# Fitting a nanobody to a mixed surface on an NTF2 family protein

A binder facing a mixed surface has two chemical jobs: it must cover greasy side chains, and it must supply partners for any polar groups it takes away from water. This site, on a bacterial nuclear transport factor 2 (NTF2) family protein, poses both at once. Aromatic and aliphatic residues on its helices and strands lie among charged side chains, beside a glycine-rich loop with exposed backbone.

All structures and binding outcomes here were computed, and none was measured.

Target sequence: MKYLFLVSVMTFWFTANSQNPDKAEEKTAVENALRDYIEGWYKGDTLRMDRSLHDDLVKRIPIQDSTDLGIKMIMVPKSRMVELTGKGGGESPDAEYQIFVDDIKKDIATARVLSLEYLDYLHLVKTNEGWQIVNILFRSR

Starting nanobody: QLQLVESGGGLVQAGGSMRLSCAASRNIARLHVGWHRQAPGKQRELVAKIHGSRTYYADSVKGRFTISRDNTKNTVYLQMNSLKVEDTAVYYCAAGEMPYYPGYWGQGTQVTVSS

This is the structural model for those sequences.
């Protein structure tokens, strides 16, 4: 009876290959950068916002013009994101959010953040300073 | 797509009051919604803005104008009191998904303040 339980435990360990430590560590690091971004915004924390964003970050806001078949794009650079965060940021400091790290390959990643006010599609790059957001395409909810 | 339609403009005597309405085609509760105005020959200027519980007013209108919102009607209001001749302008409702980045504009409504 004791040996049957031991065999089952050993079998589950061999099949739990989803526990790749390097992937889990990188996923956590990407999640932490995204948390700095969205909590920075809602809590007005300019230091968290600043460190989450690559210096070349552009946040893109698509605007559909009713008089024209195209979509216009508003471009918001890192310096403006940090400034606007300091001016109050999002609607509520306790706003809920969900983070989805969709893929990580070497030093690039793609992710989503769904928050009270926003749907964010993001790209990140790993730098010497950690994972940083380089591109955001977003829509208000 | 978001459409904004202003109403409530017209002619009013100095010292009078007027309320502008901005009806939106969809829910705007989470947007930054504001009123801009443009007098002839002048640049368009932000007059008032609302987002969540936060409001902003230009110095020239503080204490006289009040922005408010009725989310059940998808409507933003600008209550304008103690009107002055220099408040004469076309008033535009504008909405954006980021602070100070309006992406959607109404057609405007004329406000004329006579002395």
């Amino acid at each position: 009876m004791k040996y049957l339980f031991l065999v089952s435990v050993m079998t589950f360990w061999f099949t739990a290959n989803s526990q790749n430590p390097d992937k889990a560590e990188e996923k956590t690091a990407v999640e932490n950068a995204l948390r700095d971004y969205i909590e920075g915004w809602y809590k007005g924390d300019t230091l968290r916002m600043d460190r989450s964003l690559h210096d070349d970050l552009v946040k893109r806001i698509p605007i559909q013009d009713s008089t024209d078949l195209g979509i216009k794009m508003i471009m918001v650079p890192k310096s403006r994101m940090v400034e606007l965060t300091g001016k109050g940021g999002g609607e509520s400091p306790d706003a809920e959010y969900q983070i989805f790290v969709d893929d990580i390959k070497k030093d690039i990643a793609t992710a989503r953040v769904l928050s009270l006010e926003y749907l964010d599609y993001l790209h990140l790059v790993k730098t010497n300073e950690g994972w940083q957001i380089v591109n955001i395409l977003f829509r208000s909810r | 797509q978001l459409q904004l339609v202003e109403s409530g403009g017209g002619l009013v005597q100095a010292g009078g009051s007027m309320r502008l309405s901005c009806a939106a085609s969809r829910n705007i509760a989470r947007l930054h919604v504001g009123w801009h105005r443009q007098a002839p020959g002048k640049q368009r200027e932000l007059v008032a803005k609302i987002h969540g519980s936060r409001t902003y007013y230009a110095d020239s209108v503080k204490g006289r104008f009040t922005i408010s919102r009725d989310n059940t009607k998808n409507t933003v209001y600008l209550q304008m009191n103690s009107l002055k001749v220099e408040d004469t302008a076309v008033y535009y409702c504008a909405a954006g998904e980021m602070p100070y980045y309006p992406g959607y504009w109404g057609q405007g409504t004329q406000v004329t303040v006579s002395s």

Numbering runs sequentially along each chain, not by an antibody scheme. Each variant was made from the best design so far and compared with it.

## The CDR2 and CDR3 contact patches

The H51Y/R54N/E97R change was predicted to hurt binding severely. In the starting binder's CDR2 loop, H51 hydrogen-bonded to target E117, and R54 to the backbone of target G88 and G90. In CDR3, E97 formed a salt bridge with target R139 and lay against I61 and F138. The variant altered all these polar contacts together, reversing a charge along the way. It had no reliable pose, and no single substitution could be blamed.

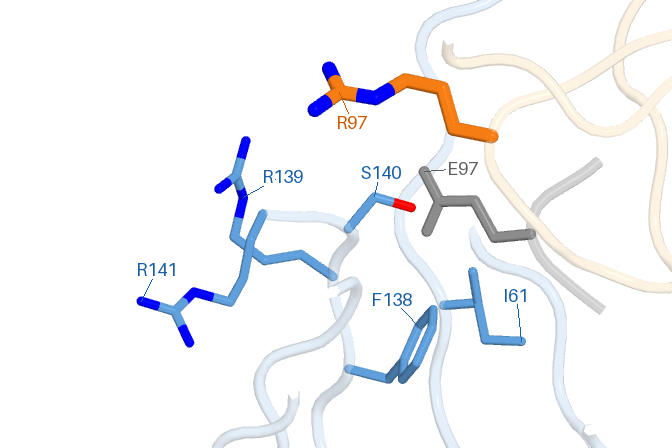
E97R near target I61, F138, R139, S140 and R141, with the old side chain gray, the new one orange and target residues blue. Here and below, any dashes link polar atoms that lie close in one sampled model; the text goes by what most predictions agree on, which may be fewer bonds.

Next came H51R alone, which appeared to impair binding in the model. The binder's histidine had sat against target E91 while bonding to E117, so a positive charge might seem a natural fit. The arginine variant could not be placed with confidence, however. Perhaps a long, flexible chain suited this spot less well than a ring, whatever its charge.

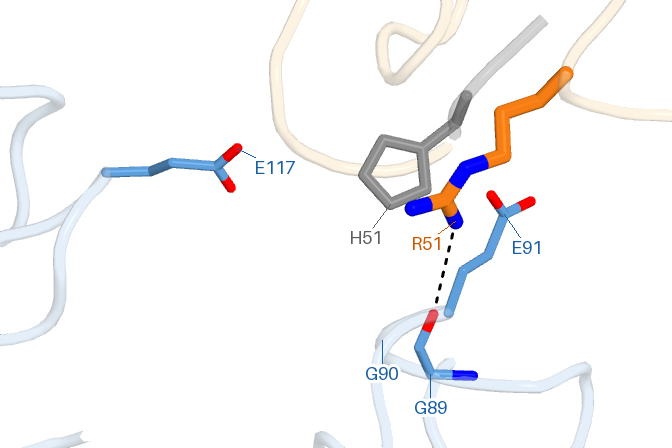
H51R beside target G89, G90, E91 and E117.

P99F/Y101F/P102T, when placed in the starting design, shifted predicted binding sharply for the worse. In CDR3, P99 had rested on target W41 and L84, while P102 only grazed target I74. Binder Y101 had covered target I74, V76 and L84 and hydrogen-bonded to R80. No dependable pose emerged. Replacing both prolines may have changed the loop's shape, and phenylalanine lacks tyrosine's hydroxyl, but these effects could not be separated.

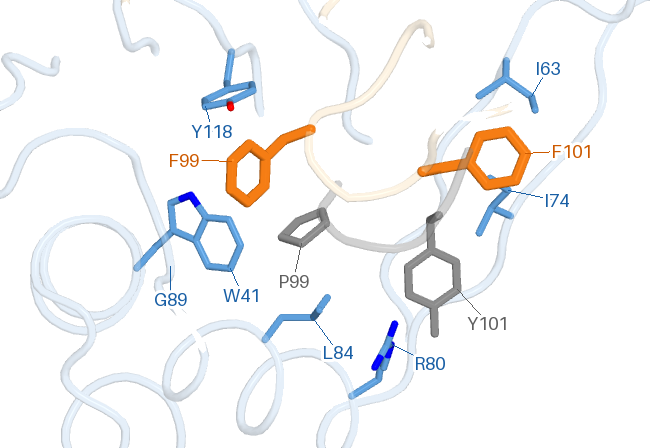
Y101F and P99F among target W41, I63, I74, R80, L84, G89 and Y118.

## The target's helical face

When M98I/Y100F was modeled, the complex was stabilized, and this became the best design so far. In CDR3, M98 had reached target K59, I61, M81 and F138; the shorter, branched isoleucine kept I61 and F138. Binder Y100 had only skimmed the helical face, whereas F100 settled against target W41, L84 and K87.

Losing the hydroxyl plausibly let the ring sit closer to this nonpolar patch, though neither substitution was tested alone. The whole pose also moved, bringing binder Y56 onto target K87 and binder P99 onto target Y118. Some contacts were given up, including the hydrogen bond from binder R30 to the backbone of target L116.

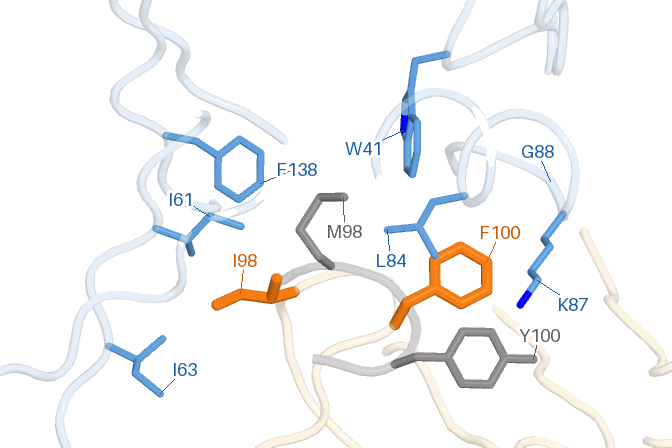
M98I and Y100F with target W41, I61, I63, L84, K87, G88 and F138.

The Y56W change was computed to hurt binding. This CDR2 tyrosine had lain against target K87, whose long hydrocarbon stem offers a ring somewhere to rest. Tryptophan may have been too bulky for the same arrangement, but the variant gave no trustworthy pose to check that against.

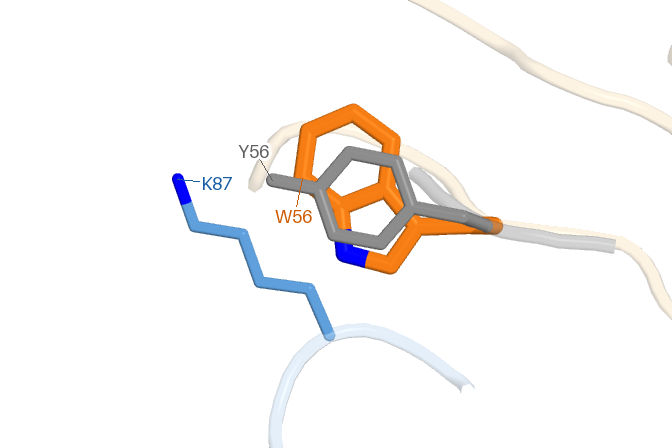
Y56W next to target K87.

## The polar flanks and the patch between them

The next variant, H51Y/E97R/G103L, appeared to enhance modeled binding and was carried forward. In CDR2, Y51 kept the hydrogen bond to target E117 and also leaned against that residue. In CDR3, R97 bonded to the backbone of target R141, replacing the glutamate's bond to target S140. Binder L103 brushed target I63, where glycine had made no lasting contact, while binder R54 lost a backbone bond to target Y42.

H51Y and E97R had both been in the unsuccessful first variant. Their companions and the CDR3 around them now differed, which suggests that context mattered, although the credit here belongs to the group.

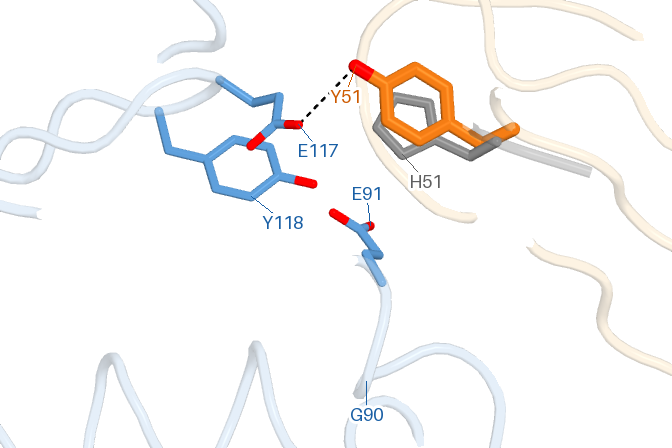
H51Y beside target G90, E91, E117 and Y118.

F100T, when placed in this new best design, shifted predicted binding strongly downward. The binder's phenylalanine had spanned target W41, L84, K87 and G88, and without it no convincing pose was found. Threonine is small and partly polar, and probably could not cover that surface. As a lone substitution, it gave direct evidence for the value of the ring.

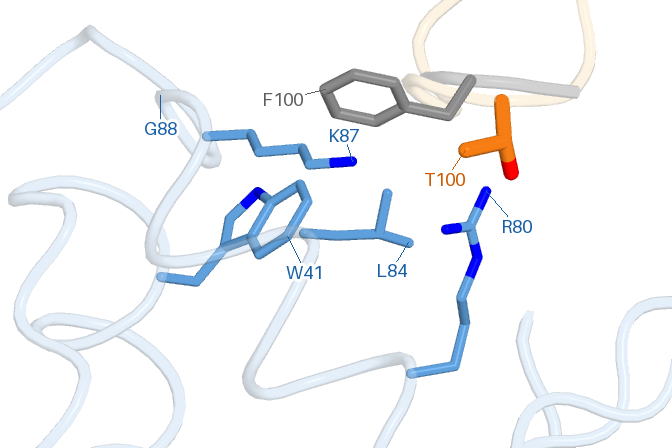
F100T facing target W41, R80, L84, K87 and G88.

## The surface around target E91 and Y118

When H32Y was modeled, the stability of the complex was essentially unaffected. In CDR1, H32 had made only glancing contact with target Y118, and tyrosine reached far enough to hydrogen-bond to it. Binder Y51 also gained contact with target G90, and binder R54 recovered its bond to target Y42. The added contacts did not explain the flat result, and H32 was kept.

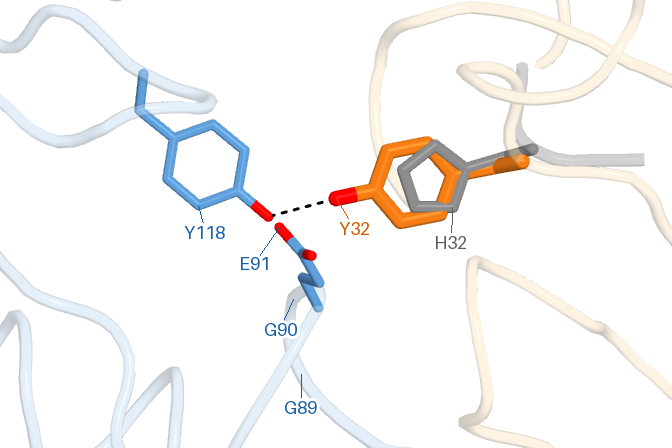
H32Y near target G89, G90, E91 and Y118.

The R54Q/P99F change was predicted to hurt binding badly. Binder R54 had bonded to the backbone of target G90 and E91, and binder P99 had nestled against target W41 and Y118. The variant's placement was uncertain. P99F had now appeared in two heavy losses, hinting that a large ring did not fit there, but the glutamine could also have contributed.

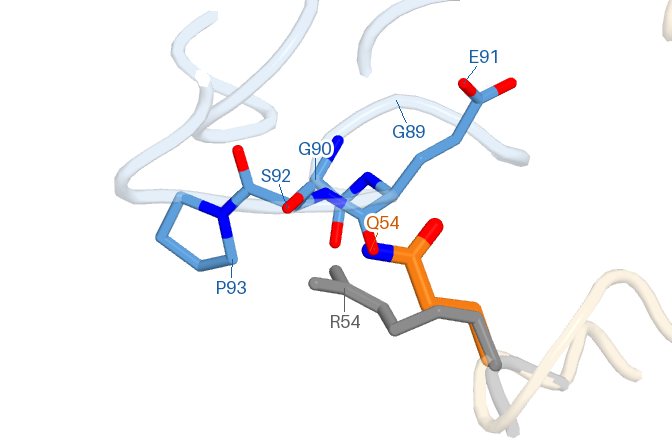
R54Q, with the variant laid onto the earlier design's pose, beside target G89, G90, E91, S92 and P93.

H32K was modeled next and appeared to impair binding greatly, leaving no reliable pose. The CDR1 histidine's faint contact with target Y118 did not account for so large a loss. Since tyrosine had been tolerated, a ring here may have helped support the binder's own loops, or a charge may have been hard to accommodate.

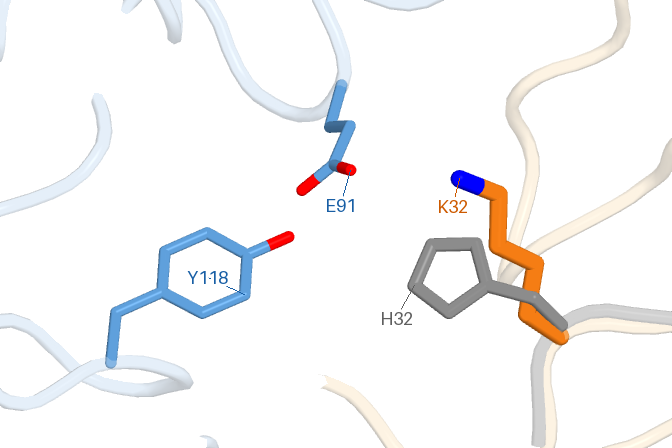
H32K, overlaid on the earlier design's pose, near target E91 and Y118.

## Across the strands and helices

G52R/I98L/F100Y, when introduced into the best design so far, moved predicted binding far in the unfavorable direction. In CDR2, G52 had no persistent target contact. In CDR3, I98 had lain on target I61 and F100 on the helical patch. The variant put a bulky charge in place of glycine, moved the branch point at position 98 and restored the hydroxyl at 100. Any of these might have disturbed the fit, and there was no clear pose to tell them apart.

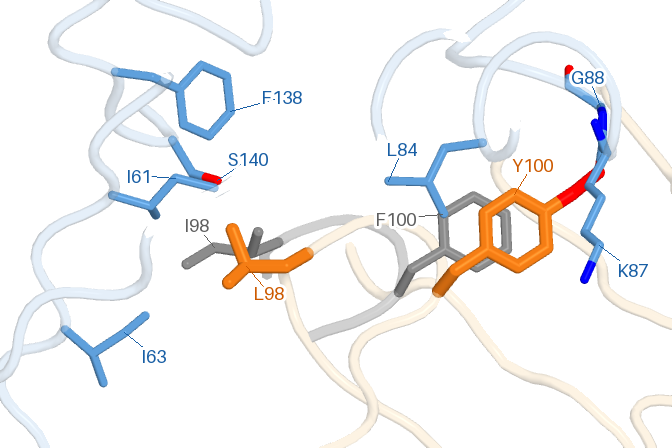
F100Y and I98L with target I61, I63, L84, K87, G88, F138 and S140.

When Y56D/F100D/Y101F was modeled, the complex was greatly destabilized. Binder Y56 and F100 had both touched target K87, and binder Y101 had covered target I74, V76 and L84. Aspartates might in principle pair with the lysine, but no credible pose resulted. As with F100T, lost aromatic surface was a likely cause, perhaps compounded by placing a charge near target W41 and L84. The share of each substitution remained unknown.

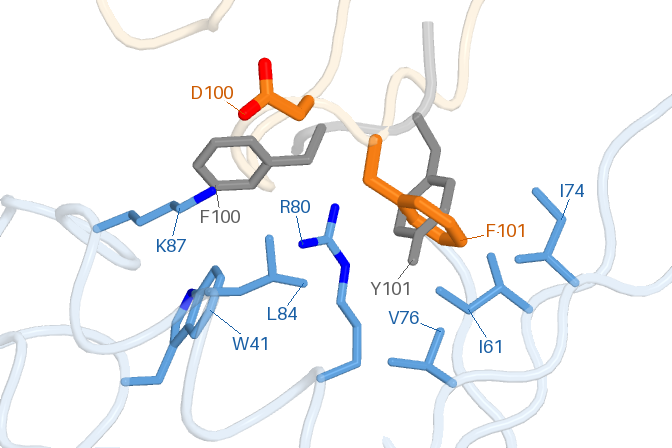
Y101F and F100D among target W41, I61, I74, V76, R80, L84 and K87.

## The glycine-rich loop and its neighbors

The R54N change was predicted to help binding, and it was kept. In CDR2, arginine had hydrogen-bonded to the backbone of target G90 and E91. Asparagine bonded to the backbone of G88 and G90 while staying against E91. Glycines leave the main chain accessible, and a short amide may engage it with less flexibility to lose than arginine. The best design so far now held every substitution from the first variant, a set that had fared very poorly in the starting background.

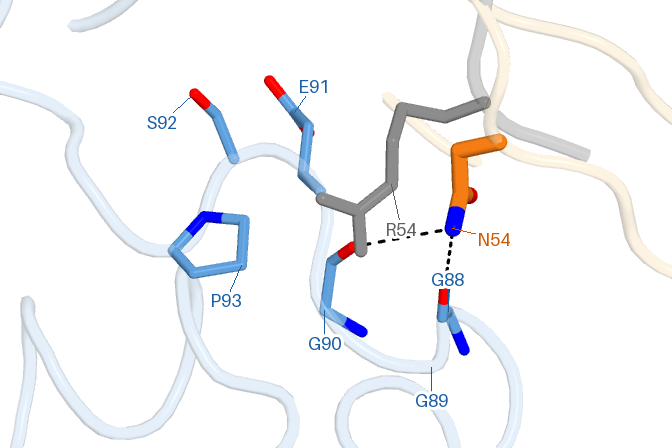
R54N along target G88, G89, G90, E91, S92 and P93.

The following variant, P99R, appeared to weaken modeled binding drastically. The compact CDR3 proline had sat against the rings of target W41 and Y118, and the arginine version had no dependable placement. Proline both packs well on aromatic faces and restrains its own loop, so either role may have been lost.

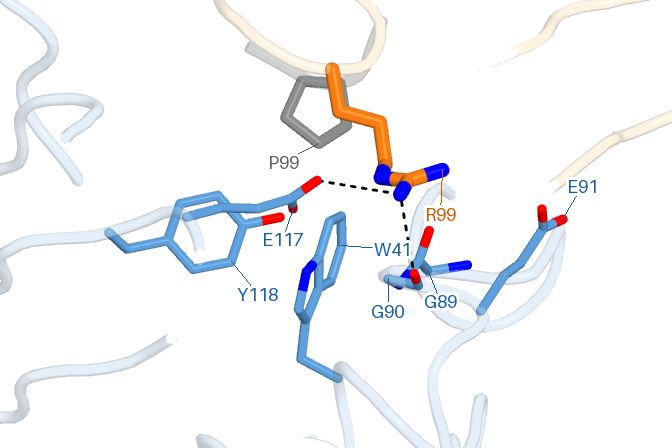
P99R near target W41, G89, G90, E91, E117 and Y118.

H32M/Y56W, when placed in the best design so far, lowered predicted binding steeply. Binder H32 had lightly touched target E91 and Y118, and binder Y56 had rested on target K87. The new contacts could not be established. Y56W had already been unfavorable alone, and removing the CDR1 ring may have added to the cost.

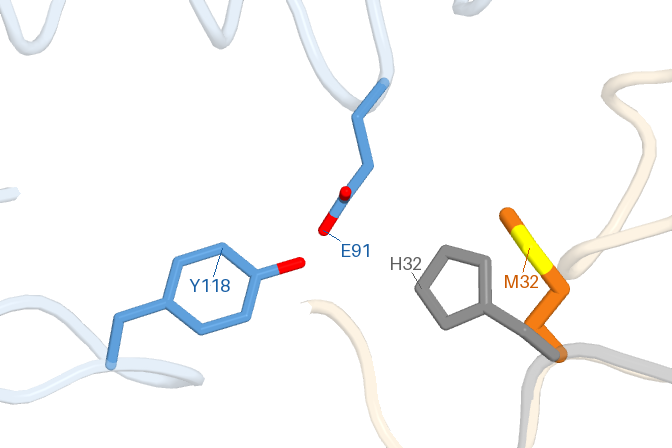
H32M, superimposed on the earlier design's pose, near target E91 and Y118.

When Y51S/Y56H was modeled, the complex was strongly destabilized. In CDR2, S51 still touched target E91 but lacked the tyrosine's hydrogen bond to E117. Binder H56 stayed on target K87 and gained a bond to its backbone, while binder F100 lost contact with target G88. Serine was probably too short to reach E117, although the loss cannot be assigned to it alone.

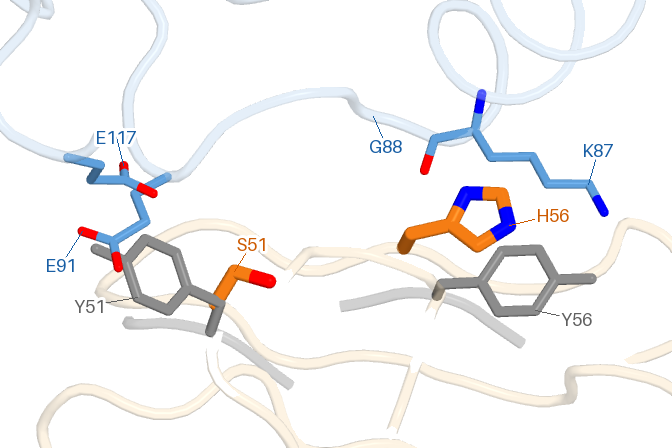
Y56H and Y51S with target K87, G88, E91 and E117.

## CDR3 against the target's aromatic residues

The I98T/P99F change was computed to hurt binding heavily. Binder I98 had covered target I61 and F138, next to binder P99 on target W41 and Y118. Threonine brought a hydroxyl to a greasy contact, and phenylalanine again replaced the small, rigid proline. Either could explain the result, and the pose was too uncertain to say more.

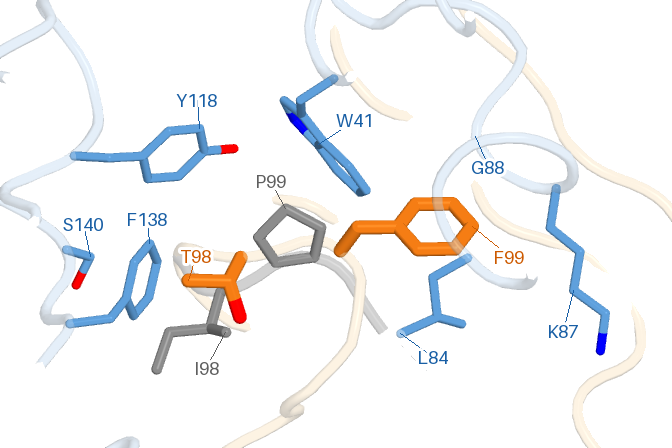
I98T and P99F, laid onto the earlier design's pose, with target W41, L84, K87, G88, Y118, F138 and S140.

## The whole interface

The best design overall carried H51Y/R54N/E97R/M98I/Y100F/G103L. It was predicted to bind far better than the starting nanobody, with moderate confidence in the modeled interface.

Final nanobody: QLQLVESGGGLVQAGGSMRLSCAASRNIARLHVGWHRQAPGKQRELVAKIYGSNTYYADSVKGRFTISRDNTKNTVYLQMNSLKVEDTAVYYCAAGRIPFYPLYWGQGTQVTVSS

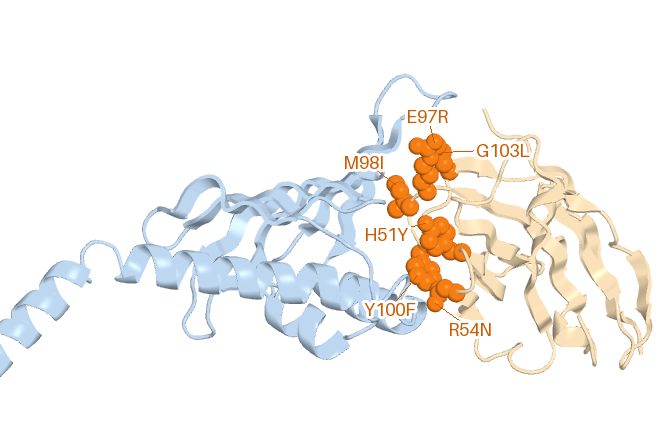
The final complex, with the target pale blue, the binder pale orange and the side chains that differ from the start as orange spheres.

The predictions favor a binder whose CDR3 covers the target's nonpolar surface with closely fitted side chains. The clearest requirements are phenylalanine at 100, against target W41, L84, K87 and G88, and proline at 99, against target W41 and Y118. Binder I98 on target I61 and F138, Y101 on target I74, V76 and L84, and L103 on target I63 extend that cover, though none was varied alone.

Around this core, they favor polar groups with suitable reach: a short asparagine at 54 for the target's glycine-rich backbone, and a hydrogen-bonding ring at 51 for target E117. Tyrosine at 56 suits target K87. Binder R97 bonds to the backbone of target R141, but its support comes only from a combined change.

They disfavor replacing binder P99, putting a small polar residue at 100, enlarging the ring at 56, or removing the ring at 32 or 51. Nor do they reward a charge simply because its opposite lies nearby. On this surface, modeled binding appeared to depend more on a side chain's shape, its reach and the substitutions around it.